Interviewer: The target is a tyrosine-type recombinase/integrase from Enterobacterales: HFLNDLAGYTGSIITKTATQIIMLTGVRTQELRFARWEDINLEKKLWEIPAEVMKMKRPHIVPLSEQVITLFKQLEPISKHYPLVFIGRNDPRKPISKESINQVIELIGYKGRLTGHGFRHTMS

The starting binder is an antibody Fv: VH: QVQLVQSGAEVKKPGSSVKVSCKASGYTFAEKYISWVRQAPGQGLEWIGGIRPMIENTNYNAKFQGRVTITVDKSTTTAYMELSSLRSEDTAVYFCARDEYIEPGLYMDVWGQGTTVTVSS VL: DIQMTQSPSSLSASVGDRVTITCKASQSIYIPLAWYQQKPGKAPKFLIYAASNLASGVPDRFSGSGSGTDFTLTISSLQPEDFATYFCQQVLMRPPTFGQGTKLEIK

In silico complex, binder last:
Amino acid sequence: HFLNDLAGYTGSIITKTATQIIMLTGVRTQELRFARWEDINLEKKLWEIPAEVMKMKRPHIVPLSEQVITLFKQLEPISKHYPLVFIGRNDPRKPISKESINQVIELIGYKGRLTGHGFRHTMS
Amino acid sequence: QVQLVQSGAEVKKPGSSVKVSCKASGYTFAEKYISWVRQAPGQGLEWIGGIRPMIENTNYNAKFQGRVTITVDKSTTTAYMELSSLRSEDTAVYFCARDEYIEPGLYMDVWGQGTTVTVSS
Amino acid sequence: DIQMTQSPSSLSASVGDRVTITCKASQSIYIPLAWYQQKPGKAPKFLIYAASNLASGVPDRFSGSGSGTDFTLTISSLQPEDFATYFCQQVLMRPPTFGQGTKLEIK
Repeated sequence: HFLNDLAGYTGSIITKTATQIIMLTGVRTQELRFARWEDINLEKKLWEIPAEVMKMKRPHIVPLSEQVITLFKQLEPISKHYPLVFIGRNDPRKPISKESINQVIELIGYKGRLTGHGFRHTMS
Repeated sequence: QVQLVQSGAEVKKPGSSVKVSCKASGYTFAEKYISWVRQAPGQGLEWIGGIRPMIENTNYNAKFQGRVTITVDKSTTTAYMELSSLRSEDTAVYFCARDEYIEPGLYMDVWGQGTTVTVSS
Repeated sequence: DIQMTQSPSSLSASVGDRVTITCKASQSIYIPLAWYQQKPGKAPKFLIYAASNLASGVPDRFSGSGSGTDFTLTISSLQPEDFATYFCQQVLMRPPTFGQGTKLEIK
């Protein structure tokens, strides 16, 4: 039902797609925001999250479903020329804001109970 | 110390292929992007493509798409660039370079010594 | 693709001179710009990243400045080992593109 409500969202395609990917993969908001095209292999269906992004000691490998691959492909014509997948509206050097993702979740979960991070915990 | 050591010079006929190797040492190979750049005689530098070794993700300059294949062998910490259907204008020195990510860009901080490829009939 | 245009294409200078090389992007790239030094028969050497930051081991007589479309490499007091060709590179957009180079020759 949250995914159905997200489908009706009419805001930024980058923000909408980012929210869909975070929901489908369960990655953390900061992991998603700083995703880079060089770390995503759609043929091998793998997403490498480098250790420096999360201050982790080793990289985290996320397997990609066909649904998530389709979502990344939707963004290729928009941002593949830049290093980041989820480029900021006004500055492609920066990612979409954490607040933008949280705002989409708030608009859809209109009772104020969900956040990007909290959404993962709620869905389990 | 970080080093990139490339294979030796090659002389090739038009229509053939060349595969250049780039042996990396002094760092964790899987963690850094490797780019390939060429320089034709008396000319500037041209990015060919690159690879993220951990997941083997490749990116190519559209100019070379369909003729270039970049691969890695993580067990030998070696990157390879293969260019097919060679022409005389592919005569150049080919460099590998390690990229360091400094948001939002990749900067080529260590370079191999270069491999001269000569294409002549 | 973003085109990078350097000027001058070549210049002659003496040891001790102050030298300025410019690089212009065909569209705004903000600050992801690098400078490299290349001597004949050698690979390029990384000098500057993010327009103004010196790479490790680069002498402080080198400096970079600029943002947007117009960038400058300055050598404050030219040394004999500085005679080389210098390239800028934008690293904002794929493909990352280089300027055509500026050859700095001894006078």

Where do they meet?

Designer: The heavy chain mainly covers the target's R36–N41 loop and nearby K44, L46 and E48, while the light chain reaches E38, H81, Y82 and R93. Every structure and outcome here is predicted, not measured. Binder residues are labelled heavy or light, and the rest are the target's. Numbering is sequential along each chain, without an antibody scheme. Each candidate is compared with the template, the best design so far.

Interviewer: Do heavy P104→W and light L92→R compromise binding?

Designer: Yes, the prediction is worse. In the template, the proline rests against R93 and the leucine against Y82. Larger side chains may not fit there, but the candidate cannot be placed reliably, so the cause is uncertain.

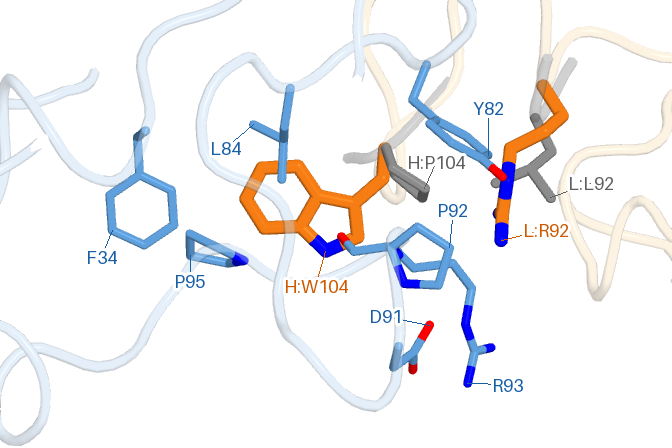
Light L92→R and heavy P104→W near target Y82, L84 and R93, with old side chains gray, new ones orange and target residues blue. Only one of the repeated predictions is pictured each time, with dashes for its possible hydrogen bonds; the text goes by what most predictions agree on, which may be fewer bonds.

Interviewer: Do heavy N57→I and light V91→Y improve binding?

Designer: No, predicted binding worsens. Heavy N57 hydrogen-bonds to the backbone of W37, E38 and I40, which isoleucine's side chain cannot do. Light V91 only grazes P83. Lost hydrogen bonds are a plausible cause, but there is no dependable structure, and either mutation could contribute.

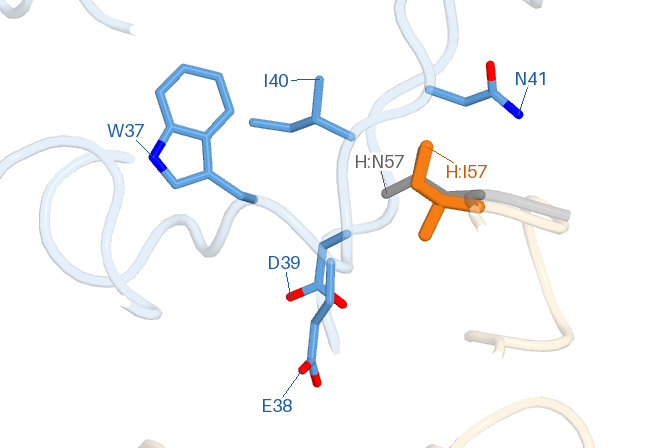
Heavy N57→I beside target W37, E38, I40 and N41.

Interviewer: What is the expected effect of heavy E56→D?

Designer: Essentially none, so the template stays. The shorter acid keeps the salt bridge to K44, packs against it and adds a backbone hydrogen bond to N41, while heavy N57 loses its packing against I40. Either acid seems to serve.

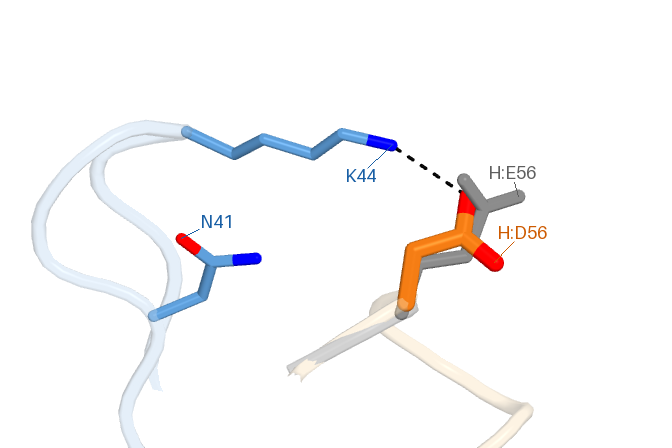
Heavy E56→D with target N41 and K44.

Interviewer: How do heavy R52→K and light I31→W affect the favourability of binding?

Designer: It rises greatly in the prediction, and this becomes the template. Lysine keeps arginine's salt bridges to D39 and E48, and still sits near the positive R36. Tryptophan lies against R93, which isoleucine hardly reaches. The gain could reflect that added surface, a better fit of lysine between the acids, or both.

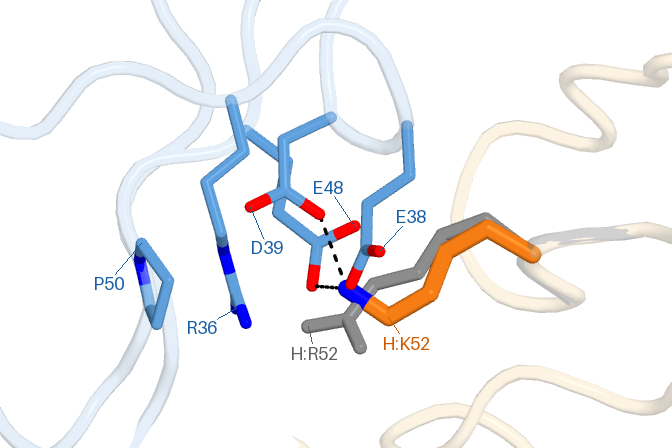
Heavy R52→K among target R36, D39 and E48.

Interviewer: Evaluate the effect of heavy P104→L on affinity.

Designer: Predicted affinity decreases. Both side chains lean on R93, so the contacts don't explain the loss. Proline's rigid ring may help shape the heavy CDR3 loop in this template.

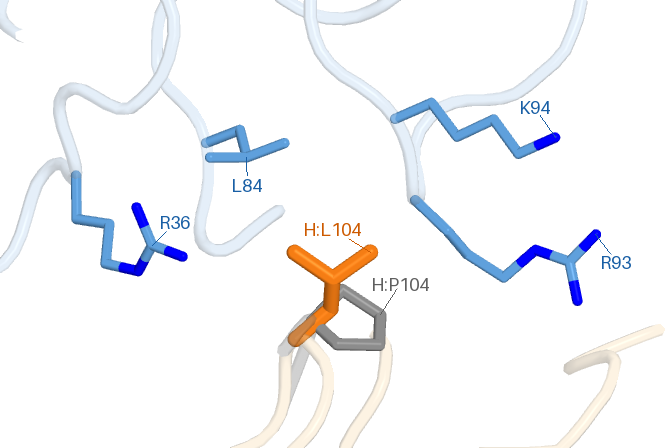
Heavy P104→L near target R36, L84 and R93.

Interviewer: If the template acquires heavy Y101→N, which way does binding move?

Designer: It is predicted to stay flat, so tyrosine remains. Asparagine gives up the ring's packing against R36, and heavy P104 shifts from R93 to P83. Among other rearrangements, heavy K32 gains a salt bridge to E52, while heavy D99 comes near the similarly negative E38. Gains and losses may cancel.

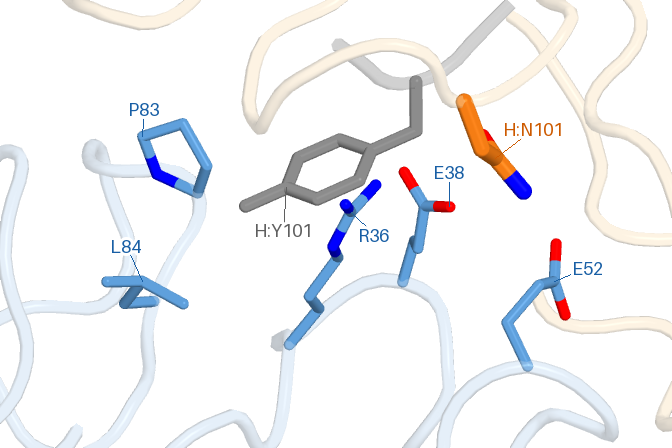
Heavy Y101→N with target R36, E38 and E52.

Interviewer: Do heavy Y101→K and P104→L together compromise binding?

Designer: No, the prediction roughly matches the template, which stays. Lysine forms a salt bridge with E52 and packs against R36 despite their shared charge. Leucine contacts P83, L84 and R93, with a backbone hydrogen bond to R36, while light P32 loses its packing against R93. Since this leucine alone is unfavourable, the lysine appears to compensate.

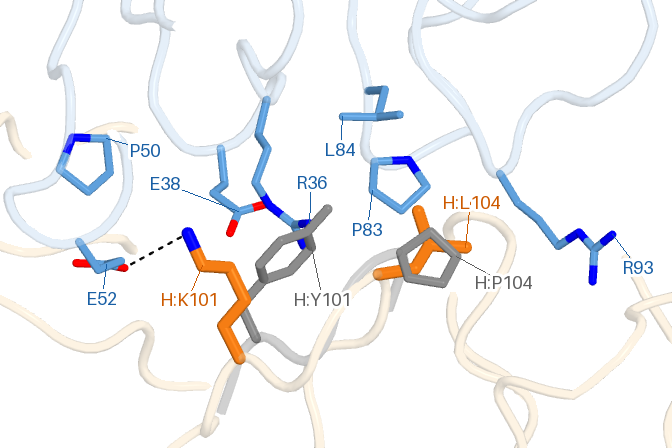
Heavy Y101→K and P104→L among target R36, E52, P83, L84 and R93.

Interviewer: Does light W31→T improve binding?

Designer: Yes, modelled binding improves, and threonine is carried forward. Where tryptophan rests against R93, threonine hydrogen-bonds to it. That suggests this arginine is better served here by a small polar partner than by a broad ring.

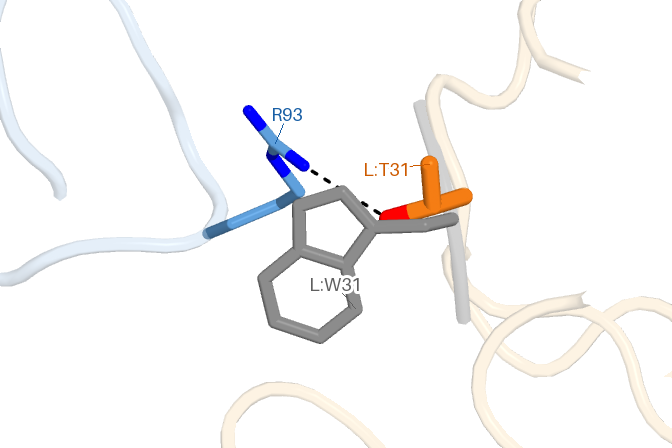
Light W31→T beside target R93.

Interviewer: What should I expect from heavy Y33→R with heavy Y101→K?

Designer: Little predicted change, so neither is kept. Lysine again pairs with E52, and R36 gains a salt bridge from heavy E103 and a backbone hydrogen bond from heavy P104. However, the new arginine largely loses tyrosine's contact with E38, and heavy I55 and N57 stop packing against I40, perhaps offsetting those gains.

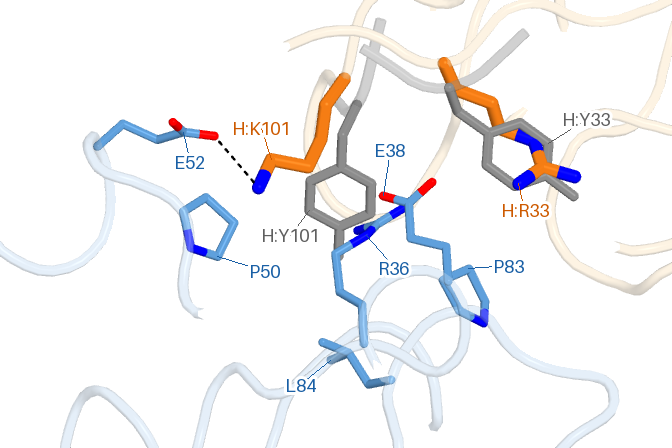
Heavy Y101→K and Y33→R near target R36, E38 and E52.

Interviewer: How does light R94→E affect the favourability of binding?

Designer: It falls sharply in the prediction. Glutamate preserves the packing and backbone pairing with H81, but loses the hydrogen bond arginine makes to the K80 backbone in this template. Heavy N57 also loses its bond to I40, although heavy K52 gains a salt bridge to E38. A carboxylate cannot donate to a backbone carbonyl, and its charge probably sits poorly near E38.

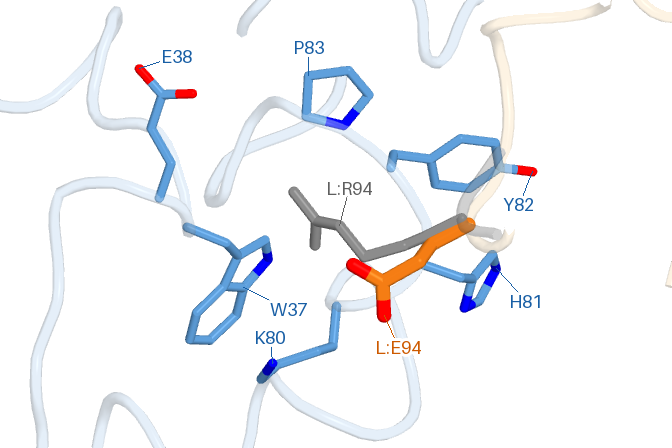
Light R94→E with target E38, K80 and H81.

Interviewer: Evaluate heavy N57→W together with light M93→K.

Designer: Computed affinity decreases greatly, and no trustworthy binding arrangement emerges. Tryptophan probably cannot reproduce asparagine's close hydrogen bonding to the target backbone. Lysine puts a charge where methionine nestles against the H81 and Y82 rings. Either could be responsible.

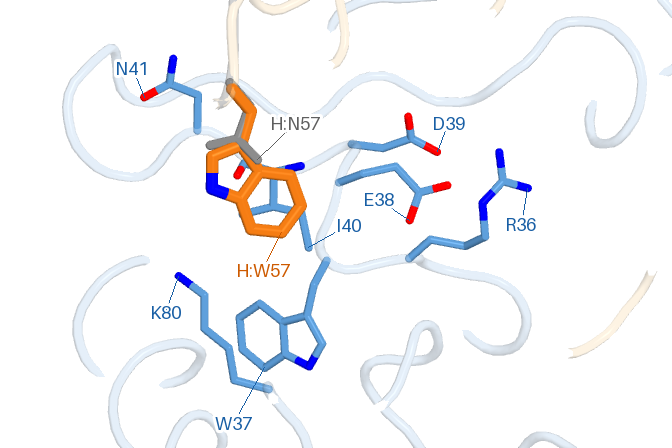
Heavy N57→W, laid onto the template's pose, beside target W37, E38 and I40.

Interviewer: Suppose the template acquires heavy K52→H and P104→D. Where does binding go?

Designer: Steeply downward, by prediction. Histidine is shorter than lysine and mostly neutral, so it likely forfeits the salt bridges to D39 and E48. Aspartate might seem a match for R93, but it removes proline's ring. With the candidate's placement uncertain, these remain inferences.

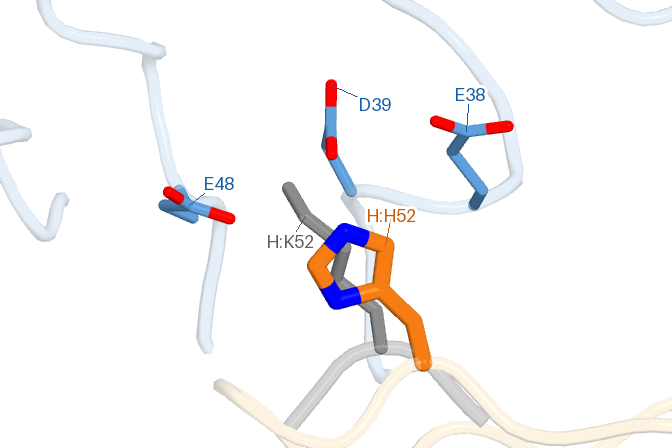
Heavy K52→H near target E38, D39 and E48.

Interviewer: Do heavy Y33→R and light P32→S compromise binding?

Designer: No, predicted binding is about level, and the template stands. Tyrosine's packing against E38 and proline's against R93 both dwindle to glancing contacts. Light L92 now meets R93, which may compensate. Arginine again forms no salt bridge with E38, so a nearby opposite charge does not guarantee a pair.

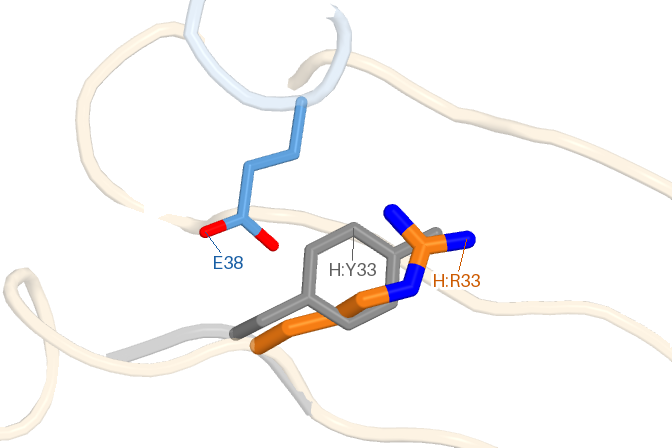
Heavy Y33→R beside target E38.

Interviewer: Do heavy Y101→D and light M93→V improve binding?

Designer: No, they are predicted to weaken it. Aspartate gives up tyrosine's contact with R36 and brings negative charge near E52. Valine retains methionine's partners, H81 and Y82, but neighbouring light R94 loses its bond to K80. Repulsion is plausible, since uncharged asparagine is tolerated at heavy 101, though valine may share the blame.

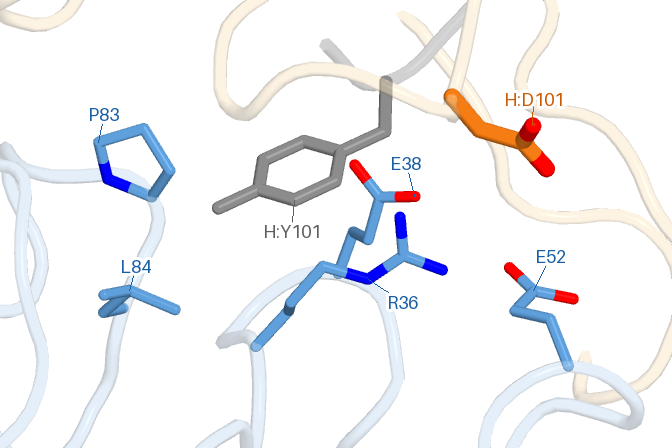
Heavy Y101→D with target R36, E38 and E52.

Interviewer: What is the expected effect of heavy Y101→K with heavy G105→Q?

Designer: They are expected to enhance binding, and both enter the template. Lysine keeps the packing against R36 and adds the E52 salt bridge. Heavy E103 pairs with R36, while heavy P104 gains a backbone hydrogen bond to R36 and contact with L84. Glycine only skims P83, and glutamine merely brushes R36, P83 and R93. The other candidates with this lysine come out level, so glutamine may help the loop settle, or may simply leave lysine's benefit intact.

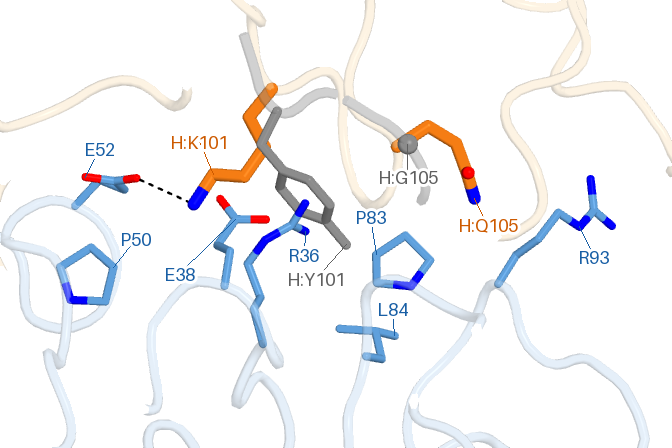
Heavy Y101→K and G105→Q among target R36, E52, P83, L84 and R93.

Interviewer: Which design ranks highest overall?

Designer: That candidate, with predicted binding far better than the start. It carries heavy R52→K, Y101→K and G105→Q, plus light I31→T: VH: QVQLVQSGAEVKKPGSSVKVSCKASGYTFAEKYISWVRQAPGQGLEWIGGIKPMIENTNYNAKFQGRVTITVDKSTTTAYMELSSLRSEDTAVYFCARDEKIEPQLYMDVWGQGTTVTVSS VL: DIQMTQSPSSLSASVGDRVTITCKASQSIYTPLAWYQQKPGKAPKFLIYAASNLASGVPDRFSGSGSGTDFTLTISSLQPEDFATYFCQQVLMRPPTFGQGTKLEIK

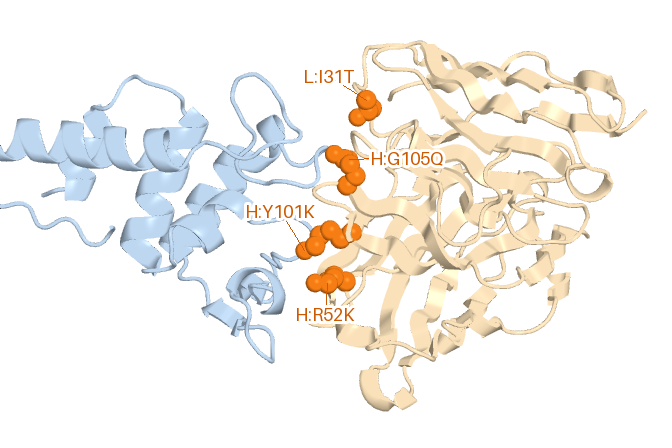
The whole final complex, with the target pale blue, the binder pale orange and side chains that differ from the start as orange spheres.

Interviewer: What does this target want from a binder?

Designer: The predictions favour lysines that reach its acids: heavy 52 for D39 and E48, and heavy 101 for E52, though neither mutation is assessed alone. Binder acids answer its positive charges, with glutamate or aspartate at heavy 56 for K44, and heavy E103 for R36.

They also favour well-placed hydrogen bonds, from heavy N57 and light R94 to the target backbone and from light T31 to R93. Around these, heavy M54 and I55 cover E48, light L92 and M93 lie against Y82, and heavy P104 meets L84 and R93. Heavy 33 and light 32 appear more tolerant.

The clearest thing to avoid is glutamate at light 94, and leucine alone at heavy 104 is also unfavourable. With less certainty, because the mutations come in pairs, the predictions argue against hydrophobic replacements at heavy 57, histidine at heavy 52, aspartate at heavy 101, and tryptophan or aspartate at heavy 104.